The target is the LytTr DNA-binding domain-containing protein of Sphingobacterium.

Target sequence: MPFKIIFPAPYQVTDIYDDNLDINIVLSNGDVYFGTLFTLKNIRKLMINNNEVYFWSTDMLIVEDLSYQSIHKIIETVLNDGYFEMAFSKIGTIKTVYSHREWKEYADINKIRSI

Starting minibinder: MAVVLVFVEAIIEGGRLKARVRGYFVDEDGNETLVKDAVVNVQNVSNYVQAFEVSDEEEAKRWVERVIHIVRQR

Modelled complex:
């Protein structure tokens, strides 16, 4: 199934093995899903830094790396495996998510692009 | 359909990096109501805005709390 990925915060990953970021996944039917990706290494670091005995999030996938190619491949794999709707929350459609002035201005200033 | 607009903003307060998370419920007529304005300590944050479809203010508040949780882990 064709899809695009939009980063609500501009993609600025310097260590692809130790970072986290949010994504929007836009399906070909116009539905938009929200997800958050954490590398395994980053979770370990955050738990140590915050002295936590557990880590959790909604809409989270734990991944090895956050390169563009890996993110795209991971989402493709989750779609093919049939887990997509269980892993990520639908947050609206292209119209409801991206038509507001606030988003349009933000996206324009930050040169937001889909991948 | 109504939405909640959630703004995440990097700020410096007392020499420390923090995230300010604001949520505005926007009804079908375009009226905006501020439903949450929180500041949390973070190790890293980028500015962004995200819209989520919602049916009412209570659901809007729940989405803002989800975003706050994600942000404060960073």
């Amino acid at each position: 199934m064709p899809f695009k990925i939009i980063f609500p915060a501009p993609y600025q990953v310097t260590d692809i093995y130790d970072d986290n970021l949010d994504i929007n996944i836009v399906l070909s039917n116009g539905d938009v899903y929200f997800g958050t990706l954490f590398t395994l290494k980053n979770i370990r670091k955050l738990m140590i830094n915050n002295n936590e005995v557990y880590f959790w999030s909604t809409d989270m996938l734990i991944v090895e790396d956050l390169s563009y190619q890996s993110i795209h491949k991971i989402i493709e794999t989750v779609l093919n495996d049939g887990y997509f709707e269980m892993a990520f929350s639908k947050i609206g459609t292209i119209k409801t998510v991206y038509s507001h002035r606030e988003w349009k201005e933000y996206a324009d200033i930050n040169k937001i692009r889909s991948i | 359909m109504a939405v909640v607009l959630v703004f995440v903003e990097a700020i410096i307060e007392g020499g420390r990096l923090k995230a300010r998370v604001r949520g505005y419920f926007v009804d079908e007529d375009g009226n905006e109501t501020l439903v949450k304005d929180a500041v949390v300590n973070v190790q890293n944050v980028s500015n962004y805005v995200q819209a989520f479809e919602v049916s009412d203010e209570e659901e809007a508040k729940r989405w803002v709390e989800r975003v706050i949780h994600i942000v404060r882990q960073r």

All structures and changes in binding here are computed, not measured.

## Variant 1

True or false: the binder with Asn44→Val + Glu53→Arg is predicted to bind less tightly than the starting design, our first reference.

True, by a wide margin. Position 44 makes no steady contact either way. On the binder's fourth strand, Arg53 keeps the backbone pairing with target Ile91 but loses glutamate's hydrogen bond to Thr96. It also brings positive charge near the target's Lys90, a plausible source of repulsion.

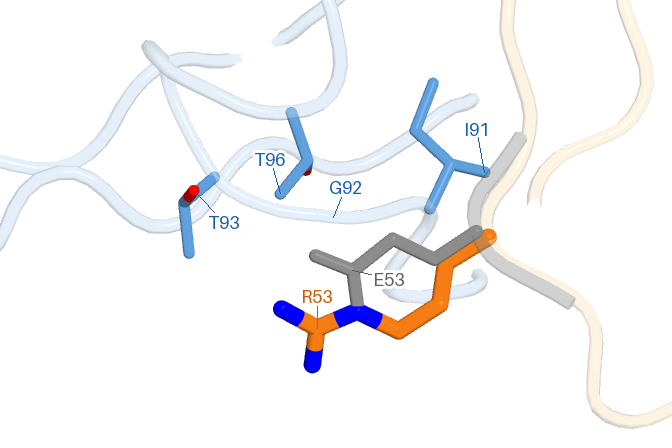
Glu53→Arg beside target Ile91, Gly92 and Thr96, with the old side chain gray, the new one orange and target residues blue. These views use one predicted model apiece and draw its polar contacts as dashes; only those that persist from model to model count as bonds in the text.

## Variant 2

How does predicted binding shift, if at all, with Glu32→Ser + Val49→Ala + Phe52→Met?

It hardly shifts, and the reference stays. Ser32 removes a like charge near target Glu102, and Ala49 adds a backbone hydrogen bond to target Pro8. Met52 still touches the target's Ile91 but no longer Phe34. Gains and losses may cancel.

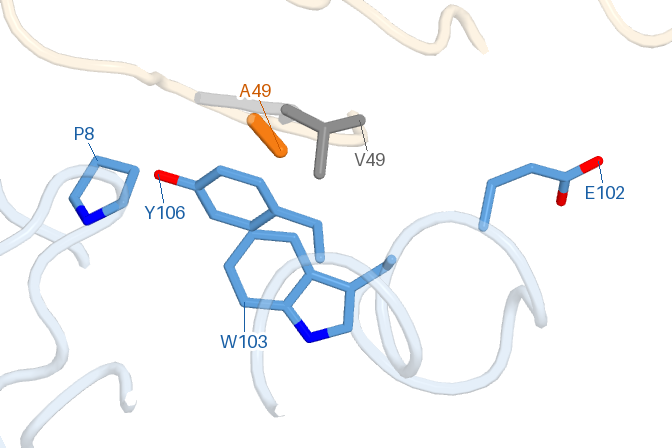
Val49→Ala with target Pro8, Glu102, Trp103 and Tyr106.

## Variant 3

Is Arg66→Met predicted to harm or help the complex?

It helps, and this becomes the reference. The arginine, on the binder's helix, only grazed the target, whereas methionine rests against target Trp56 and Thr58. An uncharged, flexible chain probably suits this spot better.

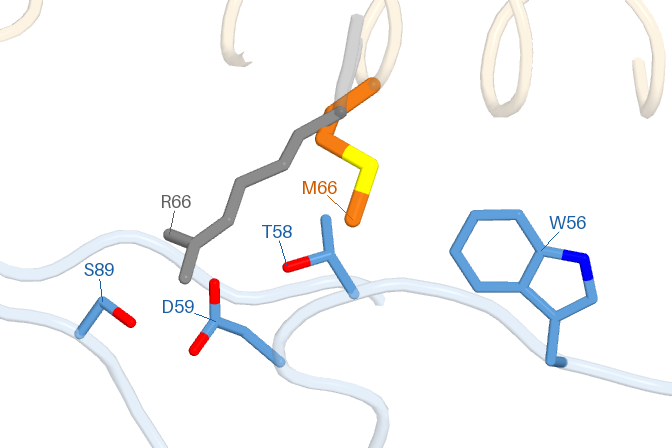
Arg66→Met with target Trp56, Thr58, Asp59 and Ser89.

## Variant 4

True or false: His69→Gln gives weaker predicted binding than the reference.

True, much weaker. The helix's histidine lies against target Trp56 and hydrogen-bonds to its backbone, while glutamine scarcely reaches it. A flat, polar ring seems to supply both fit and bonding.

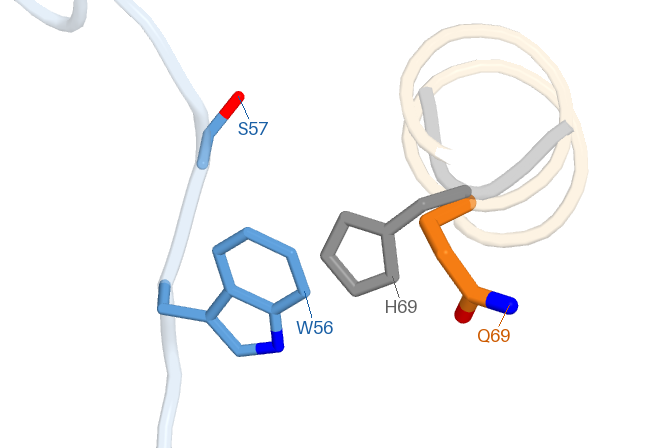
His69→Gln with target Trp56 and Ser57.

## Variant 5

Can you say how Ala51→Val shifts predicted binding?

It stays about level, so the edit is not kept. Either side chain on this strand touches target Val97, and the extra bulk apparently adds little.

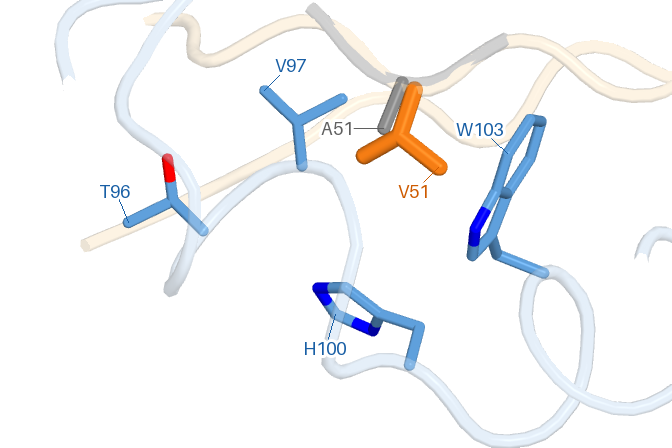
Ala51→Val with target Thr96, Val97, His100 and Trp103.

## Variant 6

Is Gln50→Leu harmful or helpful in the modelled complex?

Harmful. From the same strand, glutamine hydrogen-bonds to target Asn24 and touches Phe34. Leucine contacts the target's Pro8 instead, and that nonpolar contact seems a poor substitute for an amide partner.

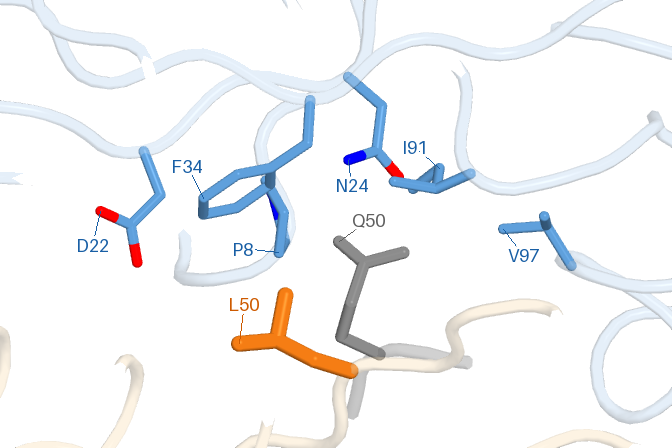
Gln50→Leu with target Pro8, Asn24 and Phe34.

## Variant 7

True or false: the Tyr48→Phe variant is expected to bind less tightly than the reference.

True, far less, and no reliable bound arrangement emerges. The tyrosine, also on the fourth strand, nestles against target Pro8, Ala9 and Tyr106 and hydrogen-bonds to Asp22. Phenylalanine lacks only the hydroxyl, suggesting that this group matters.

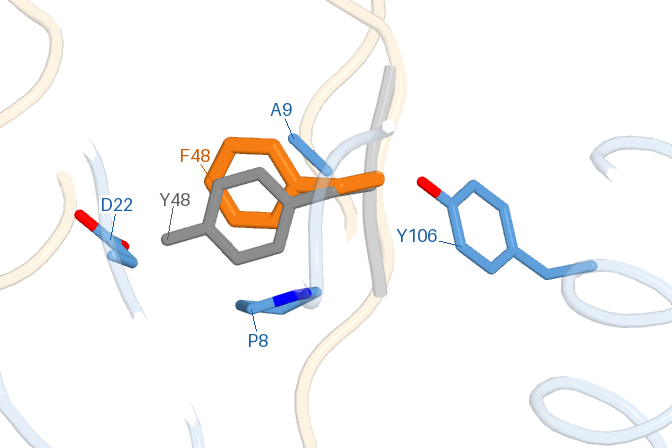
Tyr48→Phe laid onto the reference's pose, with target Pro8, Ala9, Asp22 and Tyr106.

## Variant 8

What happens to predicted binding with Tyr48→Val?

It drops sharply, again without a trustworthy pose. Valine has neither the hydroxyl nor the ring, so it presumably cannot span the target's surface from Pro8 to Asp22.

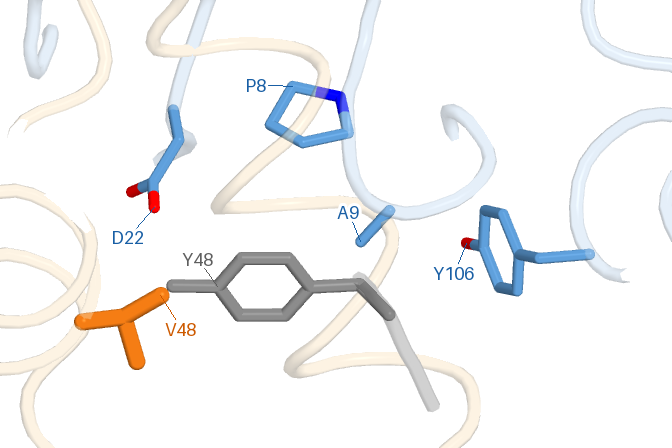
Tyr48→Val laid onto the reference's pose, with target Pro8, Ala9, Asp22 and Tyr106.

## Variant 9

Should Phe52→Tyr + Glu53→Asp + Arg74→Val harm or help the complex?

The prediction is severe harm, with no dependable placement on the target. Tyr52 brings a hydroxyl to the target's nonpolar Phe34 and Ile91, and Asp53 may be too short to reach Thr96. Val74, at the binder's end, cannot reproduce arginine's salt bridge with target Asp22 or its hydrogen bond to Asn20. Any of these could be responsible.

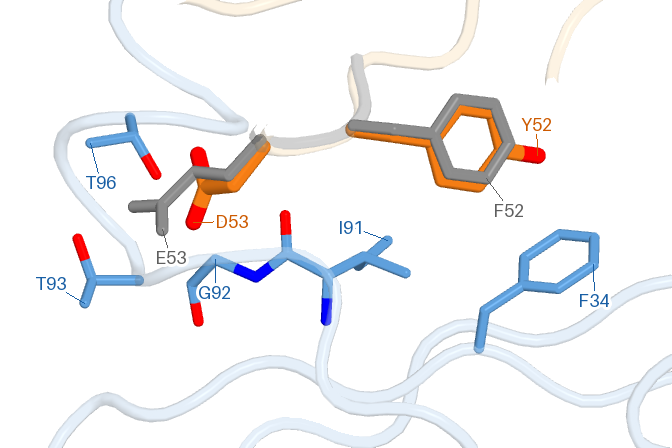
Phe52→Tyr + Glu53→Asp laid onto the reference's pose, with target Phe34, Ile91 and Thr96.

## Variant 10

True or false: Leu5→Lys + Ser46→Gly weakens predicted binding relative to the reference.

False; it strengthens it, and both edits enter the reference. On the first strand, Lys5 preserves leucine's contact with target His100 and adds a salt bridge to Glu102. In a loop, Gly46 gives up serine's hydrogen bond to target Gln12. The charge pair is the likelier benefit, though it is not tested alone.

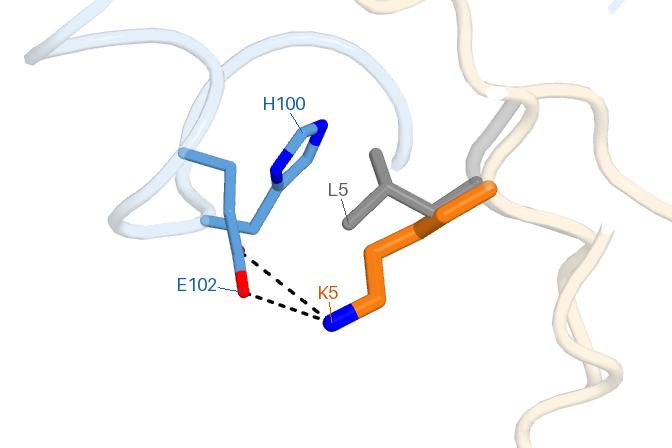
Leu5→Lys with target His100 and Glu102.

## Variant 11

Which way, if any, does predicted binding move with Glu53→Leu + Ile70→Val?

Downward. Like arginine earlier, Leu53 keeps the backbone pairing with target Ile91 but loses Thr96. On the helix, the smaller Val70 retains target Thr36 while letting go of Phe34 and Thr58. Either loss could contribute.

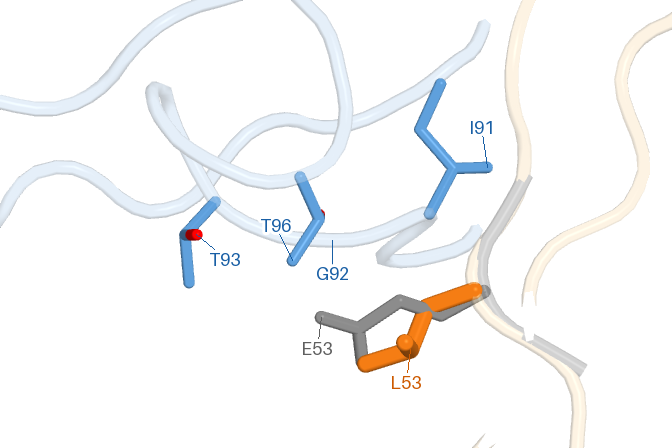
Glu53→Leu with target Ile91, Gly92, Thr93 and Thr96.

## Variant 12

Is Gln50→His + Phe52→Tyr + Arg74→Gln predicted to be harmful or helpful?

Very harmful. His50 loses the hydrogen bond to target Asn24, Tyr52 loses target Phe34, and neutral Gln74 forfeits the links to target Asp22 and Asn20. The damage cannot be assigned to one edit.

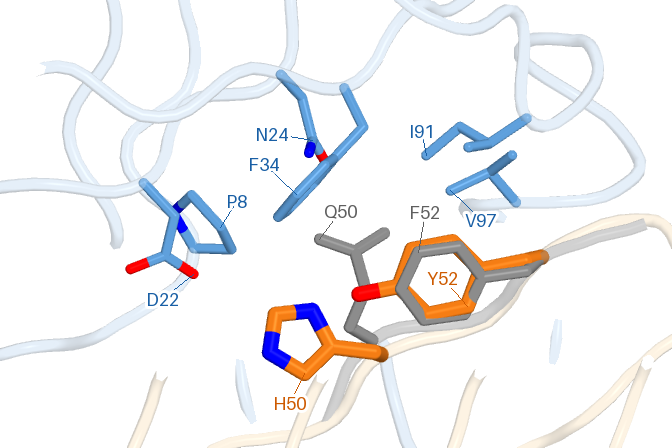
Gln50→His + Phe52→Tyr with target Pro8, Asn24, Phe34 and Ile91.

## Variant 13

True or false: Val3→Ile + Lys5→Arg + Gln50→Phe is modelled as binding less tightly than the reference.

True, and the gap is large. Position 3 only brushes target Thr96 either way. Arg5 keeps the salt bridge to target Glu102 but leaves His100. Phe50 touches the target's Pro8, Asp22 and Phe34, yet loses Asn24, as leucine and histidine did. A nonpolar ring beside a carboxylate may add to the cost.

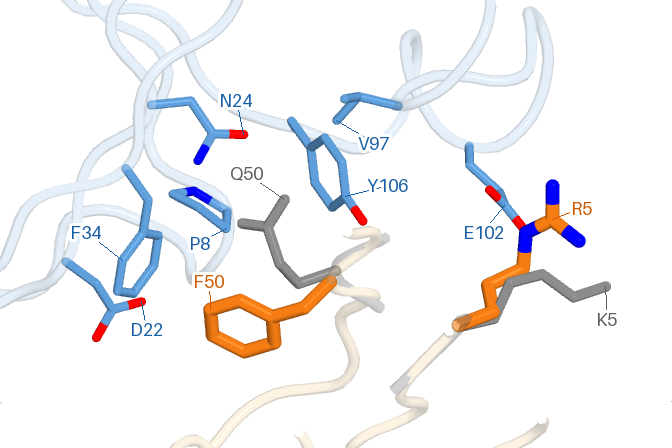
Lys5→Arg + Gln50→Phe with target Pro8, Asp22, Asn24, Phe34 and Glu102.

## Variant 14

Could you tell how predicted binding responds to Phe7→Tyr?

It falls. Phenylalanine on the first strand touches target Glu102 and Tyr106, while tyrosine keeps only Glu102. The added hydroxyl may displace the ring from its aromatic neighbour.

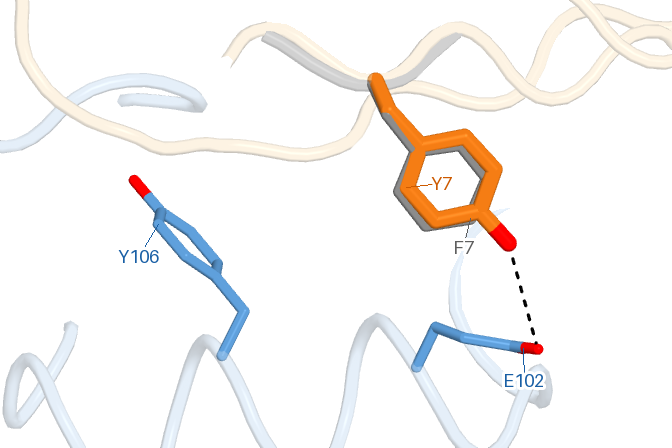
Phe7→Tyr with target Glu102 and Tyr106.

## Variant 15

Does Val49→Gln + Ile70→Asn help or hurt the modelled complex?

It hurts. Gln49 loses valine's contacts with target His100 and Tyr106. Asn70 trades the target's Phe34, Thr36 and Thr58 for a hydrogen bond to Ser57. Binder Lys5 also loses its salt bridge. The amides probably cover these surfaces less well.

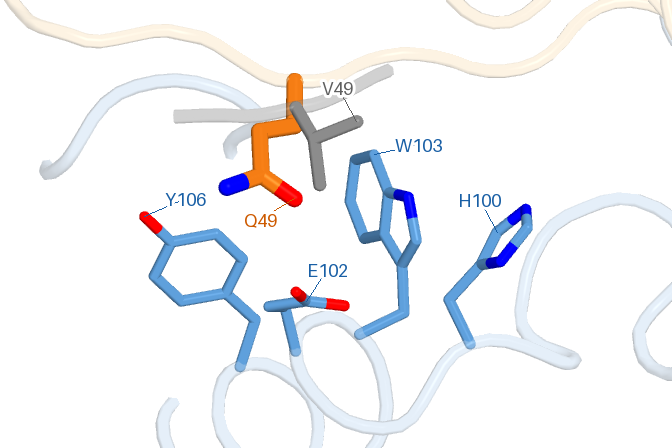
Val49→Gln with target His100, Glu102, Trp103 and Tyr106.

## Variant 16

True or false: Asn44→Tyr lowers predicted binding below the reference's.

True. This loop asparagine just skims target Tyr11 and Gln12, and tyrosine finds no lasting partner. Binder Gln50 slips off target Phe34, but the contacts offer no clear explanation.

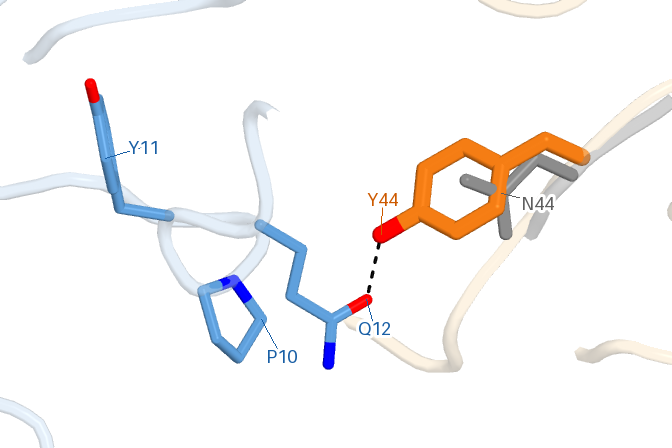
Asn44→Tyr with target Pro10, Tyr11 and Gln12.

## Variant 17

How is binding expected to change with Val49→Met + Ile70→Arg + Gln73→Arg?

It rises, and all these edits join the reference. Met49 stays against target Glu102, Trp103 and Tyr106. Arg70 keeps the target's Phe34 and Thr36, hydrogen-bonds to Thr58 and forms a salt bridge with Asp59. Arg73 retains glutamine's contacts and adds a hydrogen bond to target Trp56's backbone. Binder Arg74 also pairs with target Asp19. Long, positive side chains appear to suit this acidic region, though no edit is isolated.

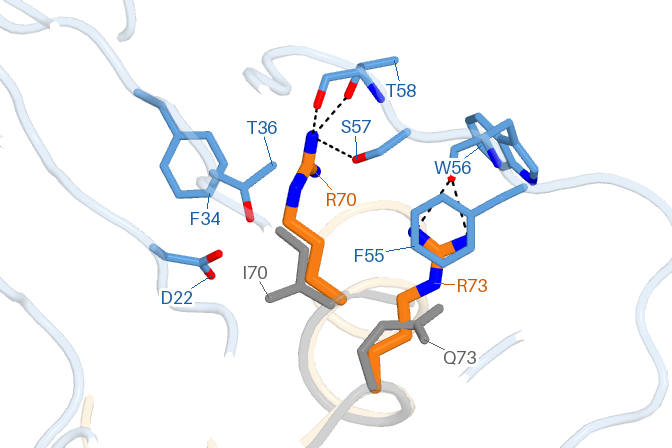
Ile70→Arg + Gln73→Arg with target Phe34, Thr36, Phe55, Trp56 and Thr58.

## Variant 18

Is Phe52→Val + His69→Asn + Arg73→Lys harmful or helpful to predicted binding?

Harmful. Val52 no longer reaches target Phe34, and Asn69, like glutamine before it, hardly meets target Trp56. Lys73 keeps the target's Phe55 and the Trp56 backbone but loses Phe38 and Leu46. The smaller side chains plausibly share the cost.

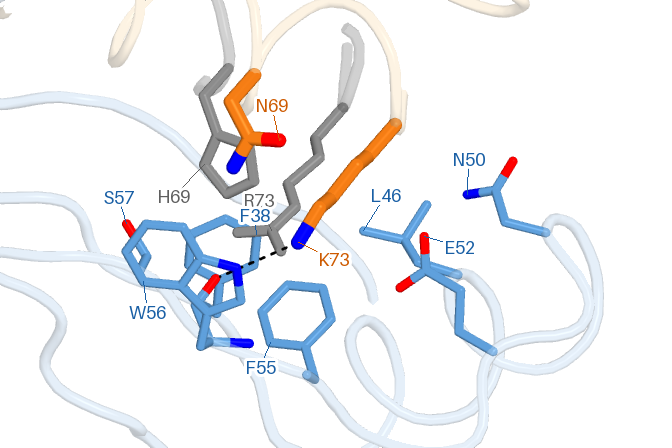
His69→Asn + Arg73→Lys with target Phe38, Leu46, Phe55 and Trp56.

## Variant 19

True or false: Gln50→Leu + Met66→Arg is predicted to bind less tightly than the reference.

True, far less tightly. Leu50 again exchanges target Asn24 for Pro8, and binder Asn47 loses target Tyr106 and Asn110. Either residue at 66 now only grazes target Thr58, so contacts say little about that edit, although methionine was favored earlier.

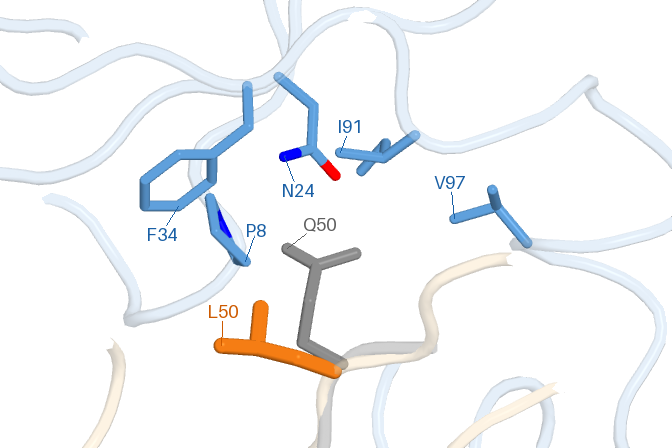
Gln50→Leu with target Pro8, Asn24 and Phe34.

## What the predictions favor

The best design is variant 17, which carries Leu5→Lys + Ser46→Gly + Val49→Met + Arg66→Met + Ile70→Arg + Gln73→Arg. It is predicted to bind far better than the start, with a confidently modelled interface.

Final sequence: MAVVKVFVEAIIEGGRLKARVRGYFVDEDGNETLVKDAVVNVQNVGNYMQAFEVSDEEEAKRWVEMVIHRVRRR

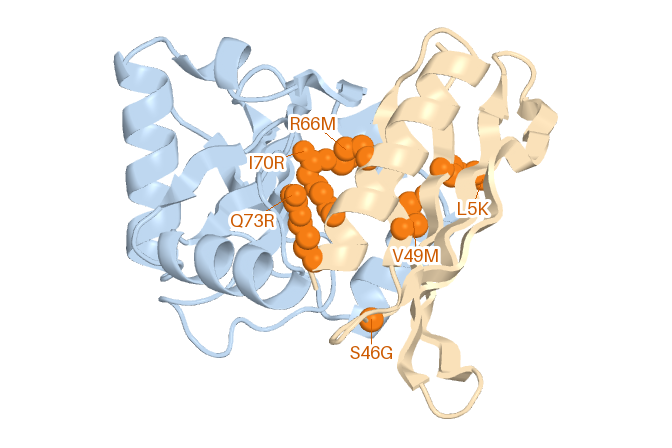
The final complex, with the target pale blue, the binder pale orange and side chains that differ from the start as orange spheres.

The binder's fourth strand and helix carry most of the interface. On the strand, the predictions favor tyrosine at 48 against target Pro8 and Ala9, although its bond to Asp22 is absent from the final model. They favor a nonpolar residue at 49 by target Tyr106, glutamine at 50 for target Asn24, phenylalanine at 52 for target Phe34 and Ile91, and glutamate at 53 for target Thr96.

On the helix, they favor methionine at 66, histidine at 69 against target Trp56, and arginines at 70, 73 and the terminal 74, along the surface bearing target Asp59 and Asp19. On the first strand, lysine at 5 complements target Glu102, and phenylalanine at 7 meets target Tyr106. Several of these preferences rest on combined edits.

The predictions argue against replacing Tyr48, Gln50 or His69 in the binder, adding hydroxyls to its Phe7 or Phe52, neutralizing its Arg74, or placing positive charge near target Lys90.